Minibinder design against a Rhodobacterales HTH cro/C1-type protein

The binder covers a mostly helical surface of this HTH cro/C1-type domain-containing protein, where nonpolar side chains lie between an exposed aspartate and a stretch near the C-terminus. All structures and outcomes here are computed, and no experiment supports them.

Target sequence: MKNAETSTNDKYPYAEIGRRLRVLRETTGMNKADYAAICGYNYTRYINWESGHRRMMPDDAIILCEKFGVTLDFIYRGIEAQLPHSLLIAMSSKPRDKATKMSNETPE

Starting binder, 78 residues: SDEERAVRKTRARGKRIIRSWKRFLRRLRRRDAAAYRAKKRQQTRFMRESLGAFVRRELGGEAAAAVIAELDAEIDAD

Folding the sequences together gives this model.
């Protein structure tokens, strides 16, 4: 039965935003700690954004827009219409050799 | 010394970050060469600027400059 699979509802209200942040980070090949350090983010704040526990504030999201050419509409609403094509390809990539293990987590 | 250890740690972390980034770009190249070229152009400036800022945050003056020069060379290497 159970309520266990739904208990994350209250803990991760911004999971959709967090997933898009994760996909963007994965286009850089960096883990969360290195990515946060490079972007100038506090690590604990960044992992809470990526998990969806907290919502990334617009000032922090604008940093990603400047660095990667994403839009606030992508980050907050999931709208991809105005993203560069190269970024769309990189976000949809399935790594070859280790992709089988990773693709179990993030289908294309 | 503690300063030498900090320099070695920062350099090593920067090189690992660059290698992970390049590995991902090579995977993209195998899939779509035009996307690879566009993303590499866009991200190279980001990597140089952001790694430089990271190194300056971690190390003082002369040591930071030396590490940044090494990392810039690593970014430019094949």
């Amino acid at each position: 039965m159970k309520n266990a699979e739904t208990s994350t509802n209250d803990k991760y209200p911004y999971a959709e935003i967090g997933r898009r942040l994760r996909v963007l980070r994965e286009t850089t090949g960096m883990n969360k700690a290195d990515y946060a350090a490079i972007c100038g983010y506090n690590y604990t704040r960044y992992i809470n954004w990526e998990s969806g526990h907290r919502r990334m504030m617009p000032d922090d999201a604008i940093i990603l827009c400047e660095k990667f050419g994403v839009t606030l509409d992508f980050i907050y609403r999931g709208i991809e219409a105005q993203l560069p094509h190269s970024l769309l390809i990189a976000m949809s990539s399935k790594p070859r050799d280790k992709a089988t293990k990773m693709s179990n987590e993030t289908p294309e | 010394s503690d300063e030498e250890r900090a320099v070695r740690k920062t350099r090593a972390r920067g090189k690992r970050i660059i290698r992970s980034w390049k590995r991902f770009l090579r995977r993209l190249r195998r899939r779509d060469a035009a996307a690879y070229r566009a993303k590499k152009r866009q991200q190279t400036r980001f990597m140089r600027e952001s790694l430089g800022a990271f190194v300056r945050r971690e190390l003082g003056g002369e040591a930071a400059a030396a590490v940044i020069a090494e990392l810039d060379a690593e970014i430019d290497a094949d």

The binder's first helix presents R13 and R16 to target D34, and F24 and L28 to target A90. Its second helix sets F46 among target M30, I38, K67 and F68. Each mutant is built from, and compared with, the parent sequence, meaning the best binder so far.

The first mutant, R27Y with A35K, is expected to hurt badly. It cannot be placed reliably on the target. Binder R27 has no lasting contact to lose, but A35 fits against target S86 and I89, where a long, charged lysine may lack room.

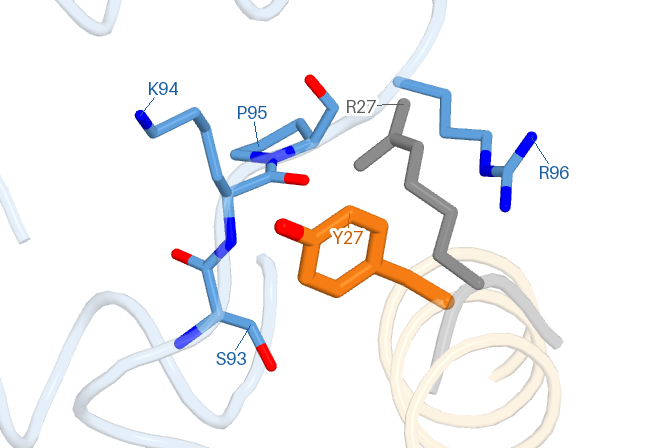
R27Y overlaid on the parent pose near target S93 to R96, with the old side chain gray, the new one orange and target residues blue. Here and below, any dashes link polar atoms that lie close in one sampled model; the description keeps to bonds found in a majority of the models.

K39A with L51E is also expected to hurt severely, and leaves the binding mode uncertain. Alanine gives up the lysine's hydrogen bond to target T27 and its contact with A90. Glutamate puts charge where leucine grazes target I38, and might disturb the binder's own core.

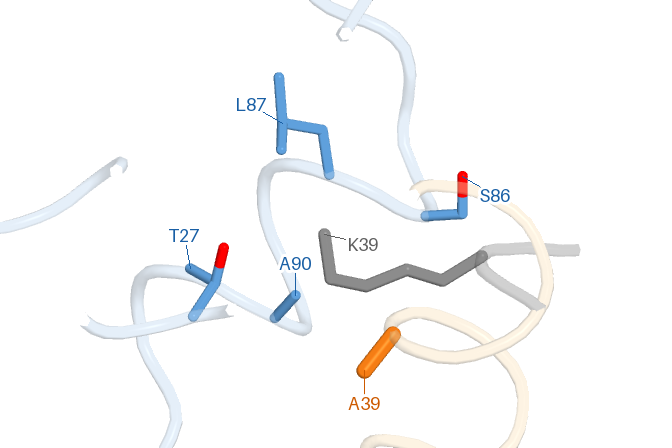
K39A with target T27, S86, L87 and A90.

S20K with A38S is expected to make little difference. Binder K20 forms a salt bridge with target D34, while S38 only brushes target S86, as alanine does. Losses elsewhere, including binder K39's hydrogen bond, may offset the new bridge.

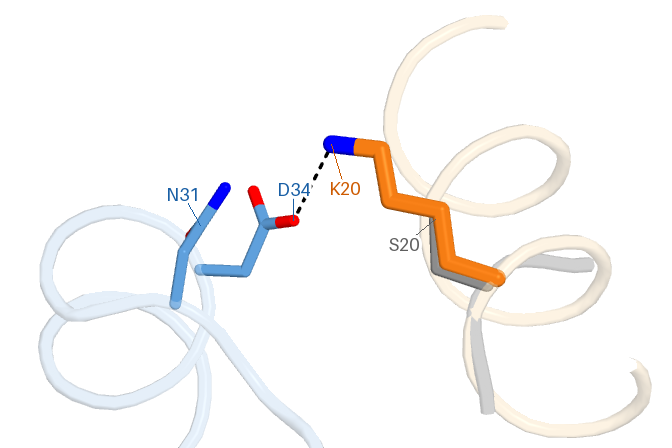
S20K with target N31 and D34.

L28Q and L51I together are expected to hurt a great deal. The binder shifts, and polar Q28 lies against target S86 and L87 instead of A90. Binder I51 meets target I38 more fully, but K39 loses its T27 hydrogen bond and A90 contact on the target.

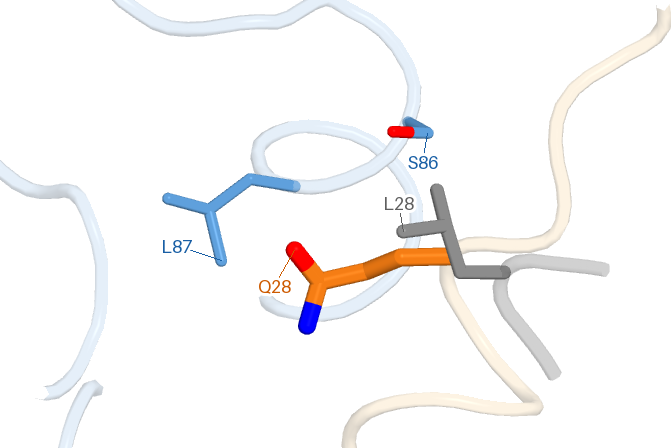
L28Q with target S86 and L87.

The combination of R16F, L28K, D32S and A38Y is expected to hurt heavily. No dependable complex emerges. Phenylalanine cannot keep the salt bridge to target D34, and lysine brings charge to the leucine's nonpolar contact. The other two positions make only glancing contacts in the parent, and blame cannot be divided among the four.

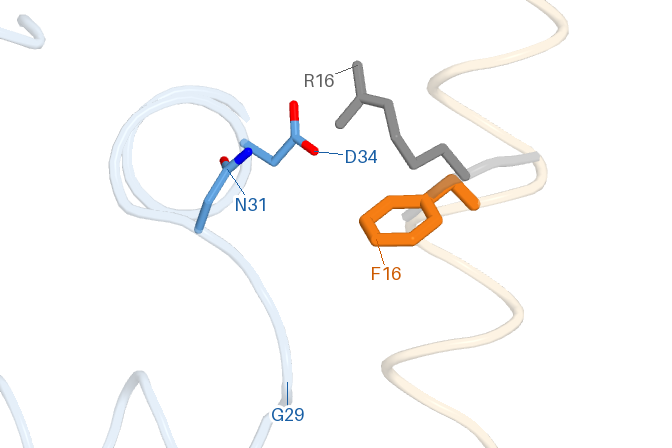
R16F with target G29, N31 and D34.

For L28F with R57Q, the expected effect is neutral. Binder F28 reaches target S93 in place of A90, and Q57 lacks the arginine's hydrogen bond to the backbone of target A37. A new bond from binder S20 to the backbone of target G29 may compensate.

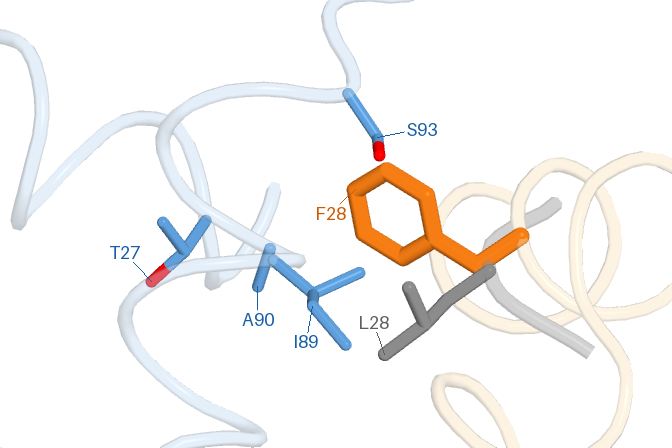
L28F with target T27, I89, A90 and S93.

F24Y with L28V is expected to hurt. Tyrosine keeps the ring's contacts with target T27 and A90 and adds T28. The shorter valine trades target A90 for S86, and binder K39 loses its hydrogen bond, either of which could contribute.

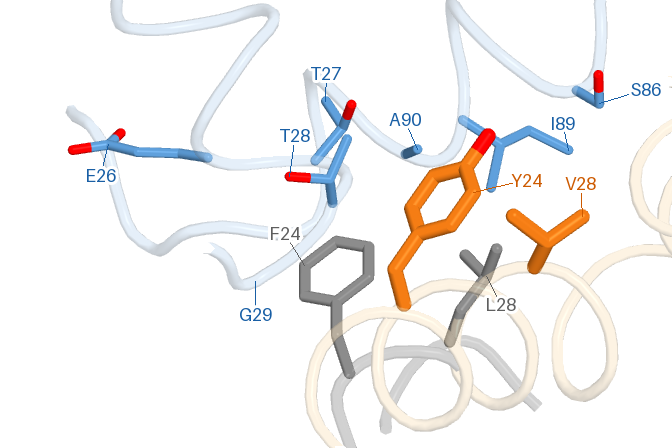
F24Y and L28V with target E26 to G29, S86, I89 and A90.

R13Y with F54W is expected to help. Binder Y13 rests against target D34 and hydrogen-bonds to it, replacing arginine's salt bridge and its bond to the target A33 backbone. The larger W54 spans target I38 as well as A37, plausibly burying more nonpolar surface. Both mutations enter the parent sequence.

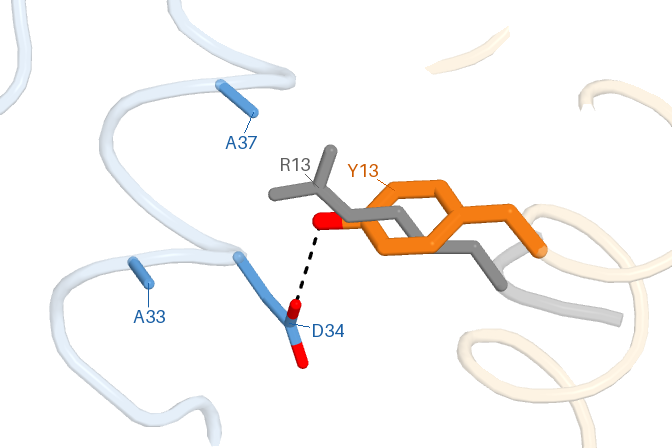
R13Y with target A33, D34 and A37.

Pairing the reversion Y13R with Q43T is expected to hurt. Arginine regains the salt bridge to target D34, but the shorter T43 loses glutamine's contact with target T28. Binder Q42 also loses its bond to the target K67 backbone.

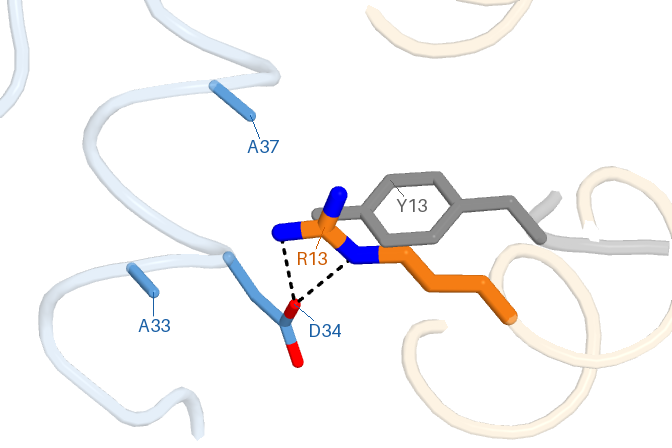
Y13R with target A33, D34 and A37.

Y13R combined with R45P is expected to help. Here binder R13 recovers both the salt bridge and the bond to the target A33 backbone. Proline removes a faint contact with target E66 and may bend the second helix. The pose moves, bringing binder W21 onto target T28, and binder F24 and L28 onto target A90. Since Y13R appears in both a gain and a loss, its partner mutation evidently matters. This mutant becomes the parent sequence.

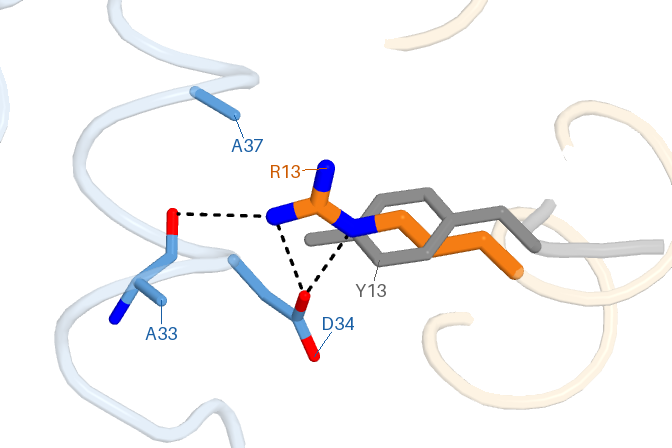
Y13R beside target A33, D34 and A37.

Next, Q42V with E74R is expected to hurt. Valine cannot make glutamine's hydrogen bond, now to the backbone of target F68, and binder F24 and L28 come away from target A90. Position 74, in the binder's third helix, stays clear of the target.

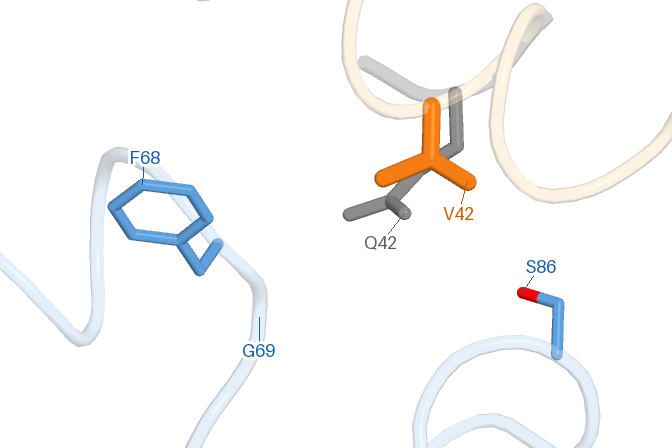
Q42V with target F68, G69 and S86.

W54F with E58Q is likewise expected to hurt. Both rings touch target A37, and neither residue at 58 holds a contact, so the contacts offer no explanation. A smaller ring burying less surface is one possibility.

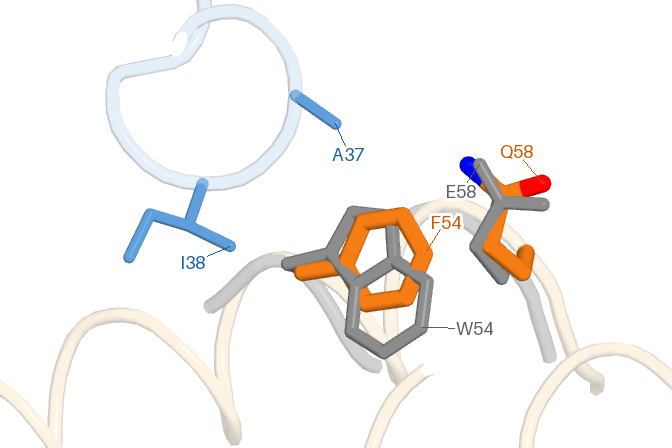
W54F and E58Q with target A37 and I38.

L28F alongside A35Y is expected to hurt greatly. Binder Y35 touches target I89 and hydrogen-bonds to S93, but the binder shifts, F28 finds no stable partner and F24 leaves target A90. L28F is tolerated in an earlier parent, which casts suspicion on the bulk at 35.

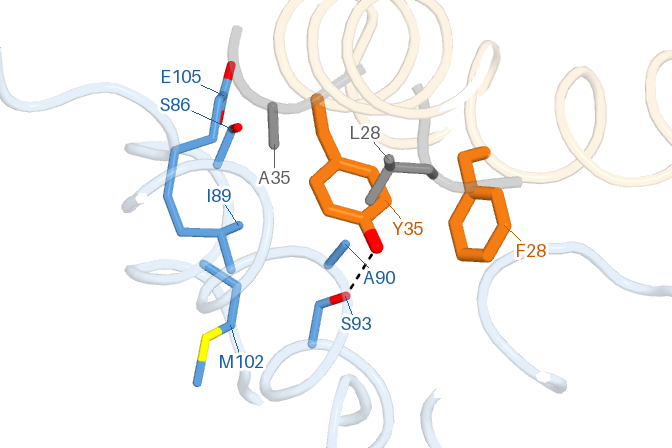
A35Y and L28F with target S86, I89, A90, S93, M102 and E105.

Together, S20N, A33R, K39V and R41E are expected to help. Binder V39 sits against target S86, giving up lysine's contacts with T27 and A90. N20 still only skims the target, and R33 and E41 stay off it. Binder F24 and R31 gain contact with target S93, although binder R27 nears the like-charged target R96. No single mutation can be credited, and all four join the parent sequence.

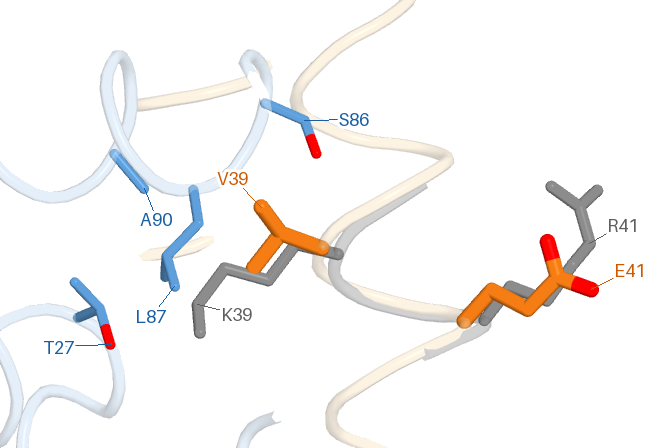
K39V and R41E with target T27, S86, L87 and A90.

R23Q with A38W is expected to neither help nor hurt. Binder position 23 remains out of contact. Tryptophan covers target P84, S86 and L87, but binder V39 loses target S86, so one contact may simply displace another.

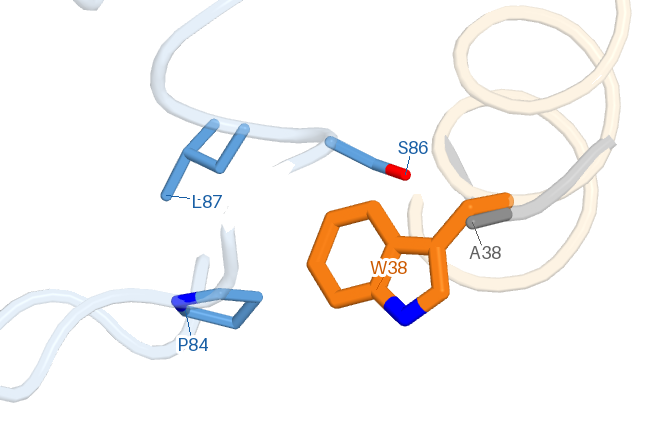
A38W with target P84, S86 and L87.

F24H with Q43T is expected to leave matters about level. Histidine exchanges contacts with target A90 and S93 for hydrogen bonds to the backbone of target E26 and T27. Threonine lies against target T27 and T28 without glutamine's hydrogen bonds. The polar gains and losses may roughly cancel.

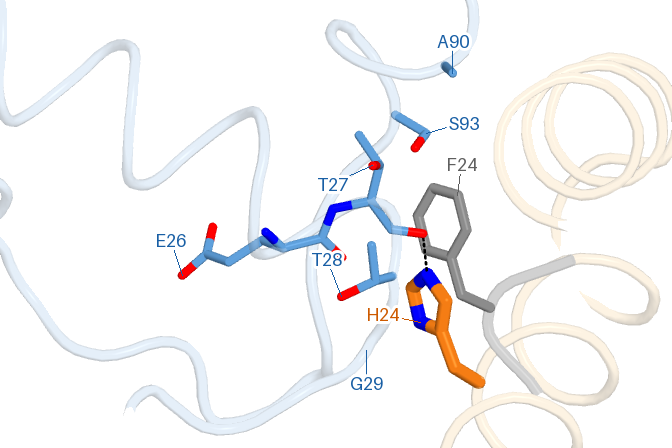
F24H with target E26 to G29, A90 and S93.

The best design carries S20N, A33R, K39V, R41E, R45P and F54W. Its interface is confidently modelled and predicted to be far better than the starting one.

Final binder: SDEERAVRKTRARGKRIIRNWKRFLRRLRRRDRAAYRAVKEQQTPFMRESLGAWVRRELGGEAAAAVIAELDAEIDAD

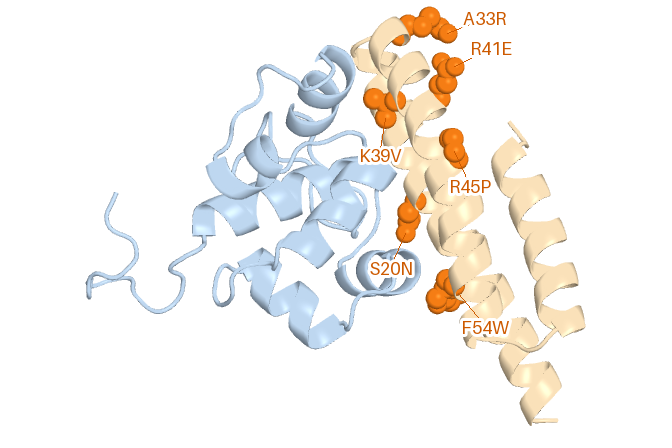
The final complex, with the target pale blue, the binder pale orange and side chains that differ from the start as orange spheres.

On this target, the predictions favor hydrogen-bond donors around D34, supplied by binder R13 and R16, with tyrosine also workable at 13. The target's M30, A37, I38 and F68 surface takes nonpolar side chains: binder I17, F46 and M47, none of them varied, and a large ring at 54, preferably tryptophan. Binder S50 and R57 add hydrogen bonds along its edge.

Around target T27 and T28, the favored design uses binder W21, a ring at 24 and a hydrogen-bonding Q43. Toward target S86, I89 and A90, it keeps L28, a small A35 and a compact V39, with binder R31 bonding to target S93. The predictions argue against bulk or charge at binder position 35, polar residues at 28 and replacing L51, although each was tried only alongside other mutations. Extra contacts at 20 or 38 bring no predicted gain in the combinations tried.